# Designing a minibinder against a UpxY family transcription antiterminator

The target is a UpxY family transcription antiterminator from Cytophagales, or possibly one domain of it.

Target sequence: MSWYVLYTKSRTEKVVADKLRERGIEVYCPLIKTKRKWSDRVKTVEEPLFRSYCFVNLEEQQRAQVFGVHGIVRYLFWMNKPAVVRDSEIDTIKRMLNEVDNNHIRVETFSSADRIKIKSGCFTDSEGKVISQQGKTLAVFIDSLQMVIKVDLSRTIVSI

Starting binder sequence: QEEEEEDEEAEFAILLILLAIFLYQNARRLMRRGGSGVSREELQKIISQARAIFLIALRRLRQ

Co-folded model of the target and the binder:
Amino acid sequence: MSWYVLYTKSRTEKVVADKLRERGIEVYCPLIKTKRKWSDRVKTVEEPLFRSYCFVNLEEQQRAQVFGVHGIVRYLFWMNKPAVVRDSEIDTIKRMLNEVDNNHIRVETFSSADRIKIKSGCFTDSEGKVISQQGKTLAVFIDSLQMVIKVDLSRTIVSI
Amino acid sequence: QEEEEEDEEAEFAILLILLAIFLYQNARRLMRRGGSGVSREELQKIISQARAIFLIALRRLRQ
Repeated sequence: MSWYVLYTKSRTEKVVADKLRERGIEVYCPLIKTKRKWSDRVKTVEEPLFRSYCFVNLEEQQRAQVFGVHGIVRYLFWMNKPAVVRDSEIDTIKRMLNEVDNNHIRVETFSSADRIKIKSGCFTDSEGKVISQQGKTLAVFIDSLQMVIKVDLSRTIVSI
Repeated sequence: QEEEEEDEEAEFAILLILLAIFLYQNARRLMRRGGSGVSREELQKIISQARAIFLIALRRLRQ
């Protein structure tokens, strides 16, 4: 079994996750609790963290079975096949969410930067590598995801 | 065309999350193992950058 990424229609993420679970499919659809002021009180609401996306743990031959659920658009694809996410990578998402939740989106923490600069060499041998760096753009191939990811590093103070 | 650009931006944001996970996971692994030839200070900077990428990508996905 492997984790795959589903793109869903907006505002159907929780319903899709629930319906998939009813069909015996393991789903990771993290919710974030947001305190909102509603007139004269604070109310906690739960929203999907990844709008329009959820993760499903499936056997390869089960991948088409998800399309019986309304609201599912497609899998996230990479090089003509669905992106695959490892169990350890799902665990890493959970760890990073806990760290972000403890700090709760700090304004001074890279809030103005949409970009980073990543030096090659640090991850050359670690299941992925920097393929190229063109000025302020970094291309990284990640073996476990079978993806090349391009990142614009123009405003980030990043040294890797 | 605008729908395709929005799909591409959303897809790019989820790919940034996956990049952040990759960087975070591997930097933490190297810190636990030691002997990587990369200082602990440099590895900690990579972890901080992974968190920043993660936050930026989440902001884009949550629109």

All structures and binding outcomes here are computational predictions, and none comes from an assay.

## Polar and hydrophobic contacts along the binder's helices

The L23D+R62Y variant is predicted to bind less tightly than the starting design, which remains the working design. Binder L23 rests against target I118 and F123, while binder R62 forms a salt bridge with target E47. The variant has no reliable pose. Either a charge facing hydrophobic residues or the lost ion pair could be responsible.

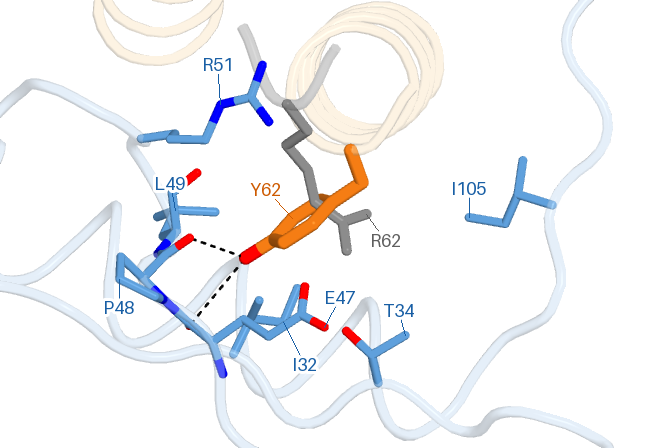
R62Y near target E47, P48, L49 and R51, with the old side chain in gray, the new one in orange and target residues in blue. These views use one predicted model apiece and draw its polar contacts as dashes; the text goes by what most predictions agree on, which may be fewer bonds.

Q25Y is predicted to be a worse binder than the working design and is dropped. Glutamine, on the first helix, hydrogen-bonds to target S88, whereas tyrosine leaves the binder's placement uncertain. A rigid ring may fit this polar site less readily than a flexible side chain.

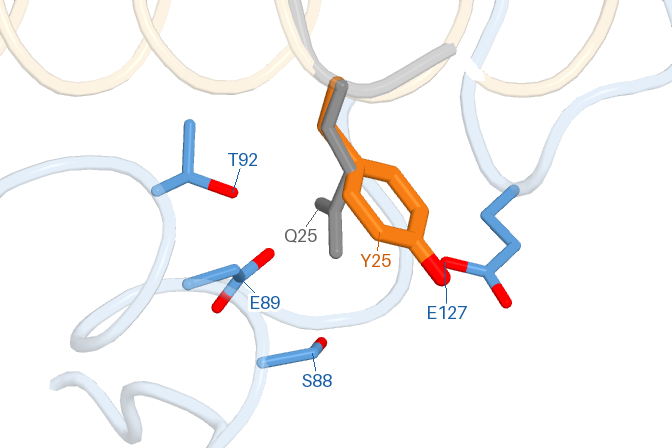
Q25Y laid onto the earlier pose, beside target S88, E89 and T92.

Set against the working design, L19E comes out far better in predicted binding and replaces it. The first-helix leucine lies against target V151, but the glutamate only grazes target W78. The binder shifts, its F22 leaving target F123 and I142 and its L23 leaving target I118. Such slight contact hardly explains the gain, although the charge may disfavor the old placement and promote a better one.

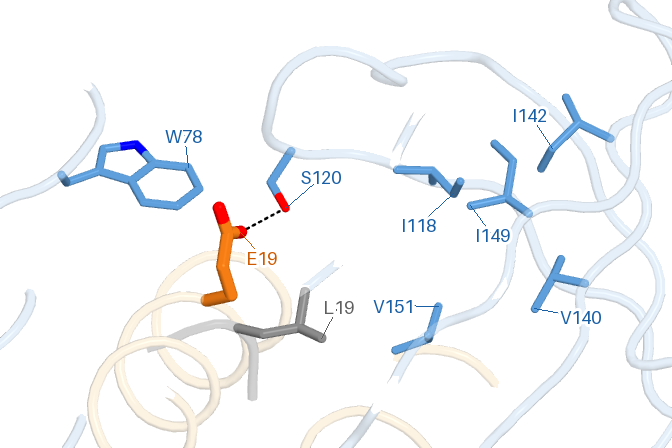
L19E with target W78, I149, V151 and neighboring residues.

On this prediction, A10K+I21V makes binding much stronger, and both mutations are carried forward. In the first helix, A10 only brushes target Y53, while lysine reaches a hydrogen bond with target S52. V21 retains isoleucine's contacts with target E89, T92 and I93 and adds M96. As the pose shifts, binder F12, L16 and L18 meet target I149, V148 and F55, respectively. The smaller valine may let the helix settle closer, but its contribution cannot be separated from the lysine's.

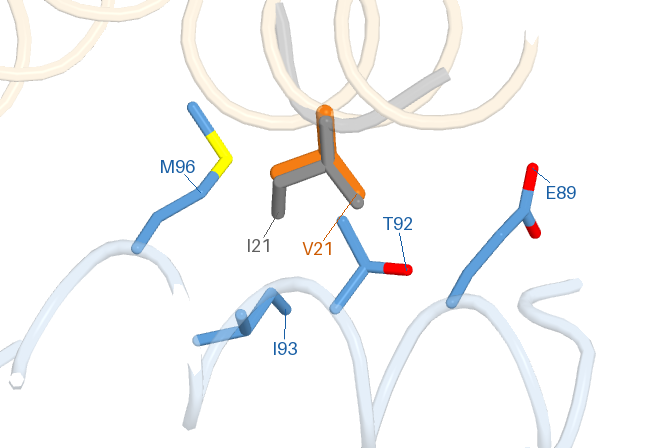
I21V among target E89, T92, I93 and M96.

## The hydrophobic face and its borders

For I14M+L15F+F54M+R62F, the predicted outcome is a large loss of affinity, and the variant is discarded. M14 keeps target Y53 and L76 and adds F55, while F15 preserves leucine's contacts with target L76 and W78. The second helix fares less well: M54 keeps target M96 but loses L97, and F62 gives up the salt bridge to target E47 and hydrogen bonds to the backbone of P48 and L49. Binder L18 and Q25 also lose contacts. The polar losses are a plausible cause, though no mutation is isolated.

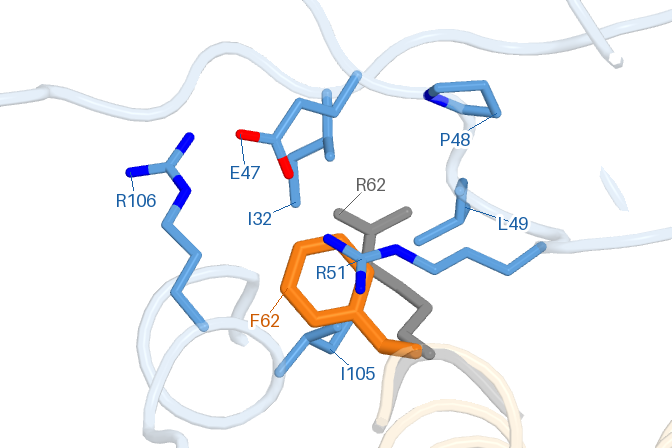
R62F near target I32, E47, P48 and L49, with the old binder laid onto the new pose.

Were the binder to take on V21Y+L58Y, the expected result would be a large loss of binding, so neither is kept. Binder V21 fits against the target helix carrying T92 and I93, and binder L58 against target L49 and F50. With two tyrosines, no dependable pose emerges, suggesting that at least one site cannot accommodate a bulky, hydroxyl-bearing ring.

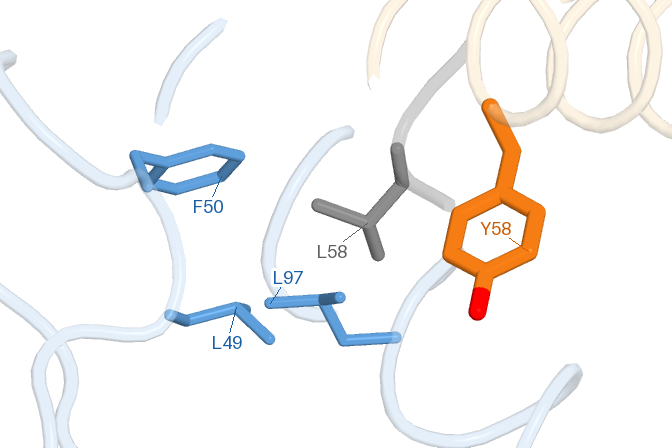
L58Y laid onto the earlier pose, beside target L49, F50 and L97.

The V21A+L58F variant is computed to bind far less tightly than the working design and is set aside. Alanine scarcely reaches valine's four partners, and F58 keeps target L49 but trades F50 for L97. The shifted binder gains a salt bridge from its E11 to target R74, yet loses hydrophobic contacts at F12, I14 and L16. One site may be underfilled and the other crowded.

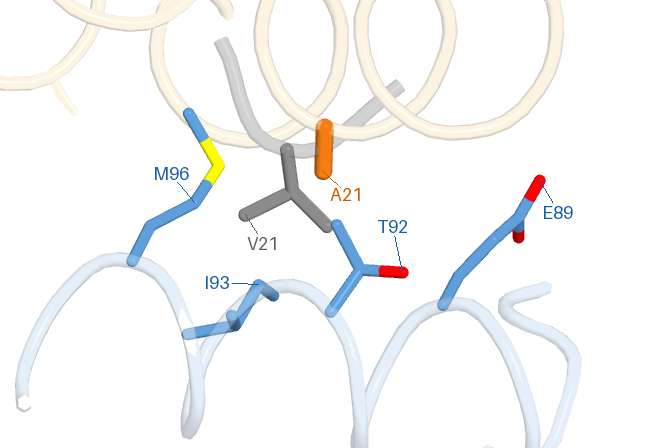
V21A among target E89, T92, I93 and M96.

A52V is predicted to be about as good a binder as the working design, which stays in place. The second-helix alanine contacts target F110, whereas valine just skims target K150. The pose moves, and binder F12, L16 and L18 lose target I149, V148 and F55 at no evident cost, so these contacts appear dispensable.

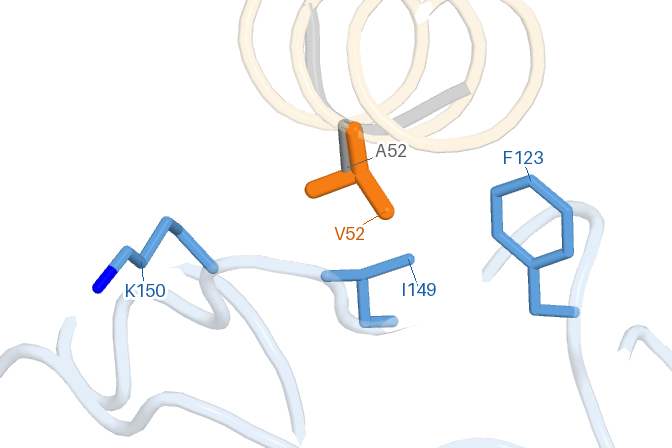
A52V near target F123, I149 and K150, with the old binder laid onto the new pose.

Compared with the working design, V21F+F22K+A50E+R60A is far worse in predicted binding and is rejected. No credible pose remains. Binder F22 and A50 have only marginal contacts to lose, with target E89 and M96, but R60 hydrogen-bonds to the backbone of target L145 and Q146. Another ring in place of V21 suggests crowding, although the other mutations, including a new charge near target M96, could contribute.

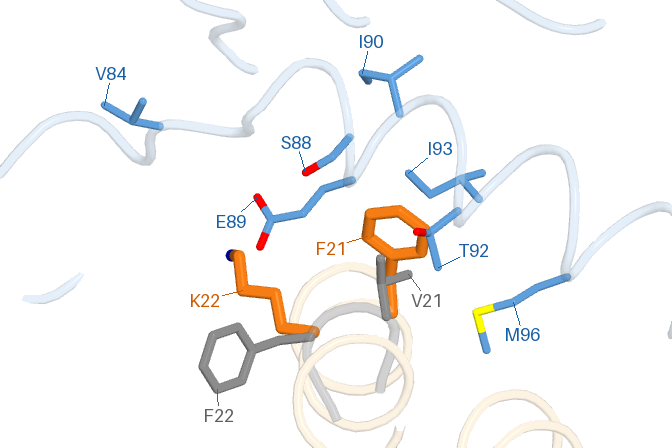
V21F and F22K laid onto the earlier pose, near target E89, T92, I93 and M96.

On this prediction, Q49A+R60K leaves binding about the same, and it is not adopted. Binder Q49 contacts target F110, while alanine barely reaches target I116. Lysine holds none of R60's contacts with target L145, Q146 and M147, and binder F12 and L16 again lose partners as the pose shifts. The arginine's hydrogen bonds therefore seem to add little.

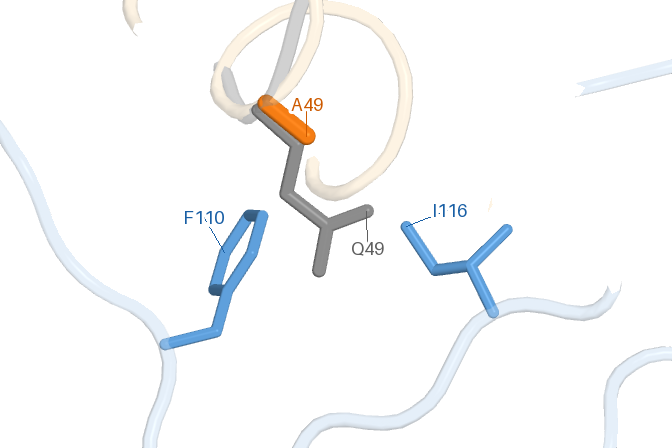
Q49A near target F110 and I116, with the old binder laid onto the new pose.

The predicted outcome for F12Y+I17V+R51T+F54L is a loss of affinity, leaving the working design unchanged. Y12 abandons phenylalanine's contacts with target M147, V148 and I149. V17 still meets target F50, and L54 still meets target M96 and L97, though with smaller side chains. Binder T51 keeps target I105 but cannot form arginine's salt bridge with target E99. In the shifted pose, binder L16, L18 and Q25 lose contacts too. Thinner packing and the missing ion pair may both matter.

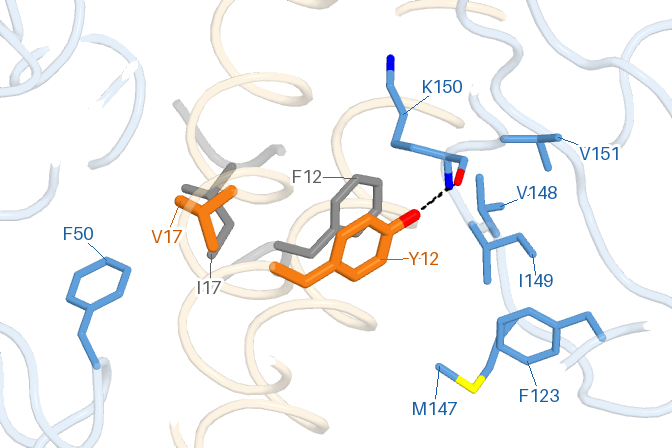
F12Y and I17V with target F50, M147, V148 and I149.

Were the binder to adopt V21L+Q63W, a large loss of binding would be expected, and the pair is discarded. The terminal Q63 only brushes target R51, whereas binder V21 is closely surrounded. The variant cannot be placed with confidence. Since its isomer isoleucine is accommodated at position 21, leucine's branching may be the difficulty, but the tryptophan cannot be excluded.

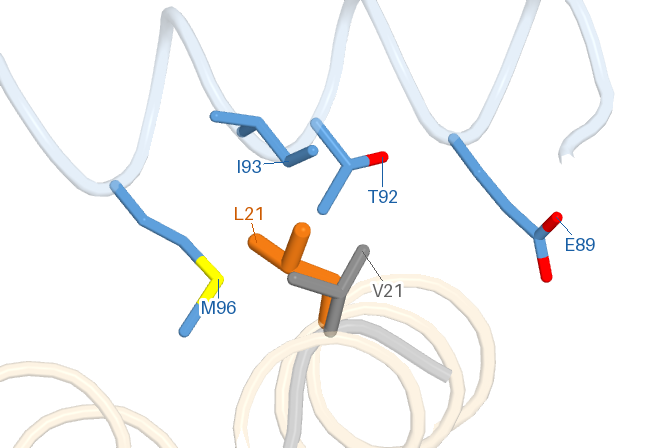
V21L laid onto the earlier pose, among target E89, T92, I93 and M96.

## Charged positions and outer surfaces

The D7E+F22R+L23I+L55V variant is predicted to bind more tightly than the working design, and it takes over that role. E7 gives up aspartate's hydrogen bond to target Y7 but stays against the ring and forms a salt bridge with target R74. R22 turns a glancing contact with target E89 into another salt bridge. Position 23 has no stable partner before or after, and V55 retains target V100. With the accompanying shift, binder Y24 packs against target E99, while binder F12 and A52 lose target I149 and F110. The two ion pairs offer a likely explanation, though neither is tested separately.

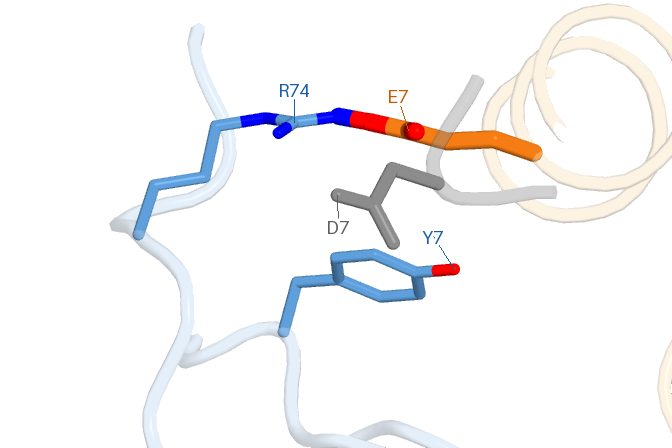
D7E beside target Y7 and R74.

Q25K+I53M is modelled as about as good a binder as the working design and is not retained. Binder Q25 hydrogen-bonds to target S88 and T92. In a shifted pose, lysine keeps a bond to S88 and adds a salt bridge to target E89, apparently an even exchange. M53 loses isoleucine's faint contact with target V148.

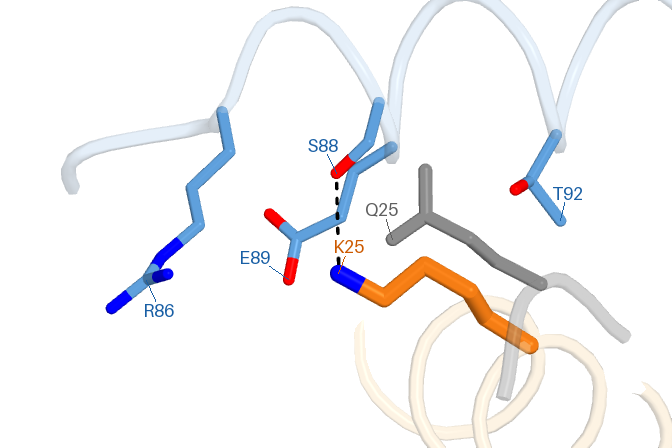
Q25K near target R86, S88, E89 and T92.

Against the working design, K45L+I53M is roughly equivalent in predicted binding and is passed over. The pose moves, but position 45 has no lasting target contact as either residue, and M53 again leaves target V148. Both second-helix positions appear peripheral.

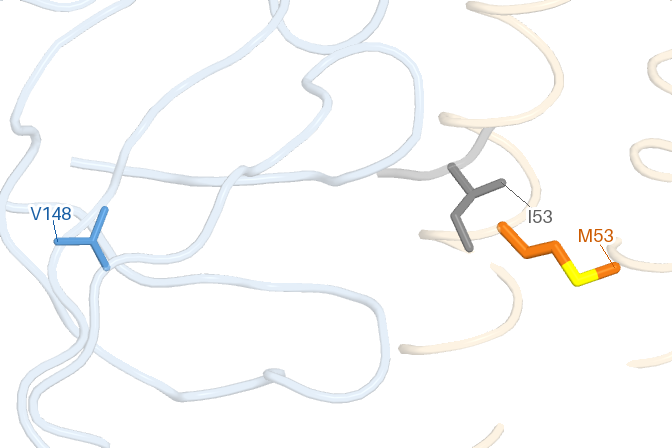
I53M with target V148.

On this prediction, R32E makes little difference to binding, so the arginine stays. Although the pose shifts, neither side chain at this first-helix position engages the target consistently, which probably explains why reversing the charge is tolerated.

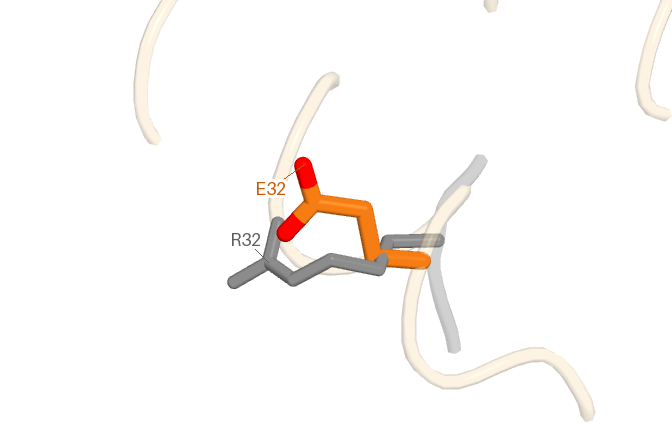
R32E, with no target residue close enough to be drawn.

## What the predictions favor at this interface

The best design carries D7E, A10K, L19E, I21V, F22R, L23I and L55V. It has a confidently modelled interface and is predicted to bind far better than the starting design.

Final binder sequence: QEEEEEEEEKEFAILLILEAVRIYQNARRLMRRGGSGVSREELQKIISQARAIFVIALRRLRQ

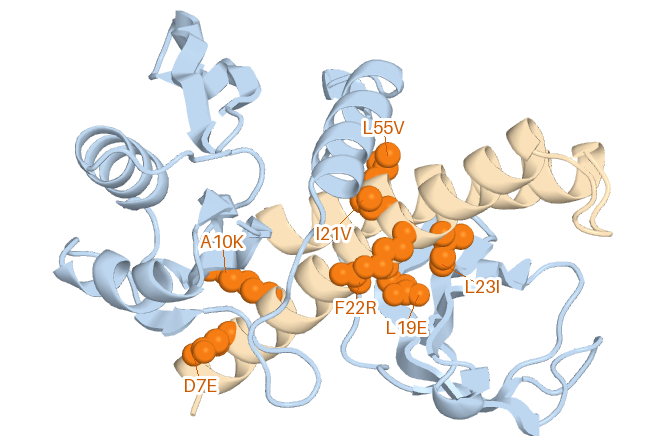
The final complex, with the target in pale blue, the binder in pale orange and side chains that differ from the start as orange spheres.

The predictions favor two helices presenting a hydrophobic center. Binder I14, L15 and L18 cover target Y53, F55, L76, W78 and V85, while binder I17, L58 and L61 gather around target F50, and binder F54 covers target I93, M96 and L97. Position 21 appears to need a compact, β-branched residue such as valine. Variants with alanine, leucine or a ring there all fare far worse, as do those with a ring at 58, although each carries other mutations.

Around this center, the predictions favor complementary polar groups: binder E7 with target R74, binder K10 with target S52, and binder R22, R51 and R62 with target E89, E99 and E47, respectively. Binder Y24 also hydrogen-bonds to target E99. Position 25 suits a flexible hydrogen-bond donor, glutamine or lysine, facing target S88, and position 19 suits glutamate better than leucine.

Tyrosine at 25 and uncharged replacements for binder R51 or R62 are best avoided, though the arginine replacements appear only in combinations. Binder positions 32, 45, 49, 52, 53 and 60 tolerate the changes tried, with little predicted effect on binding.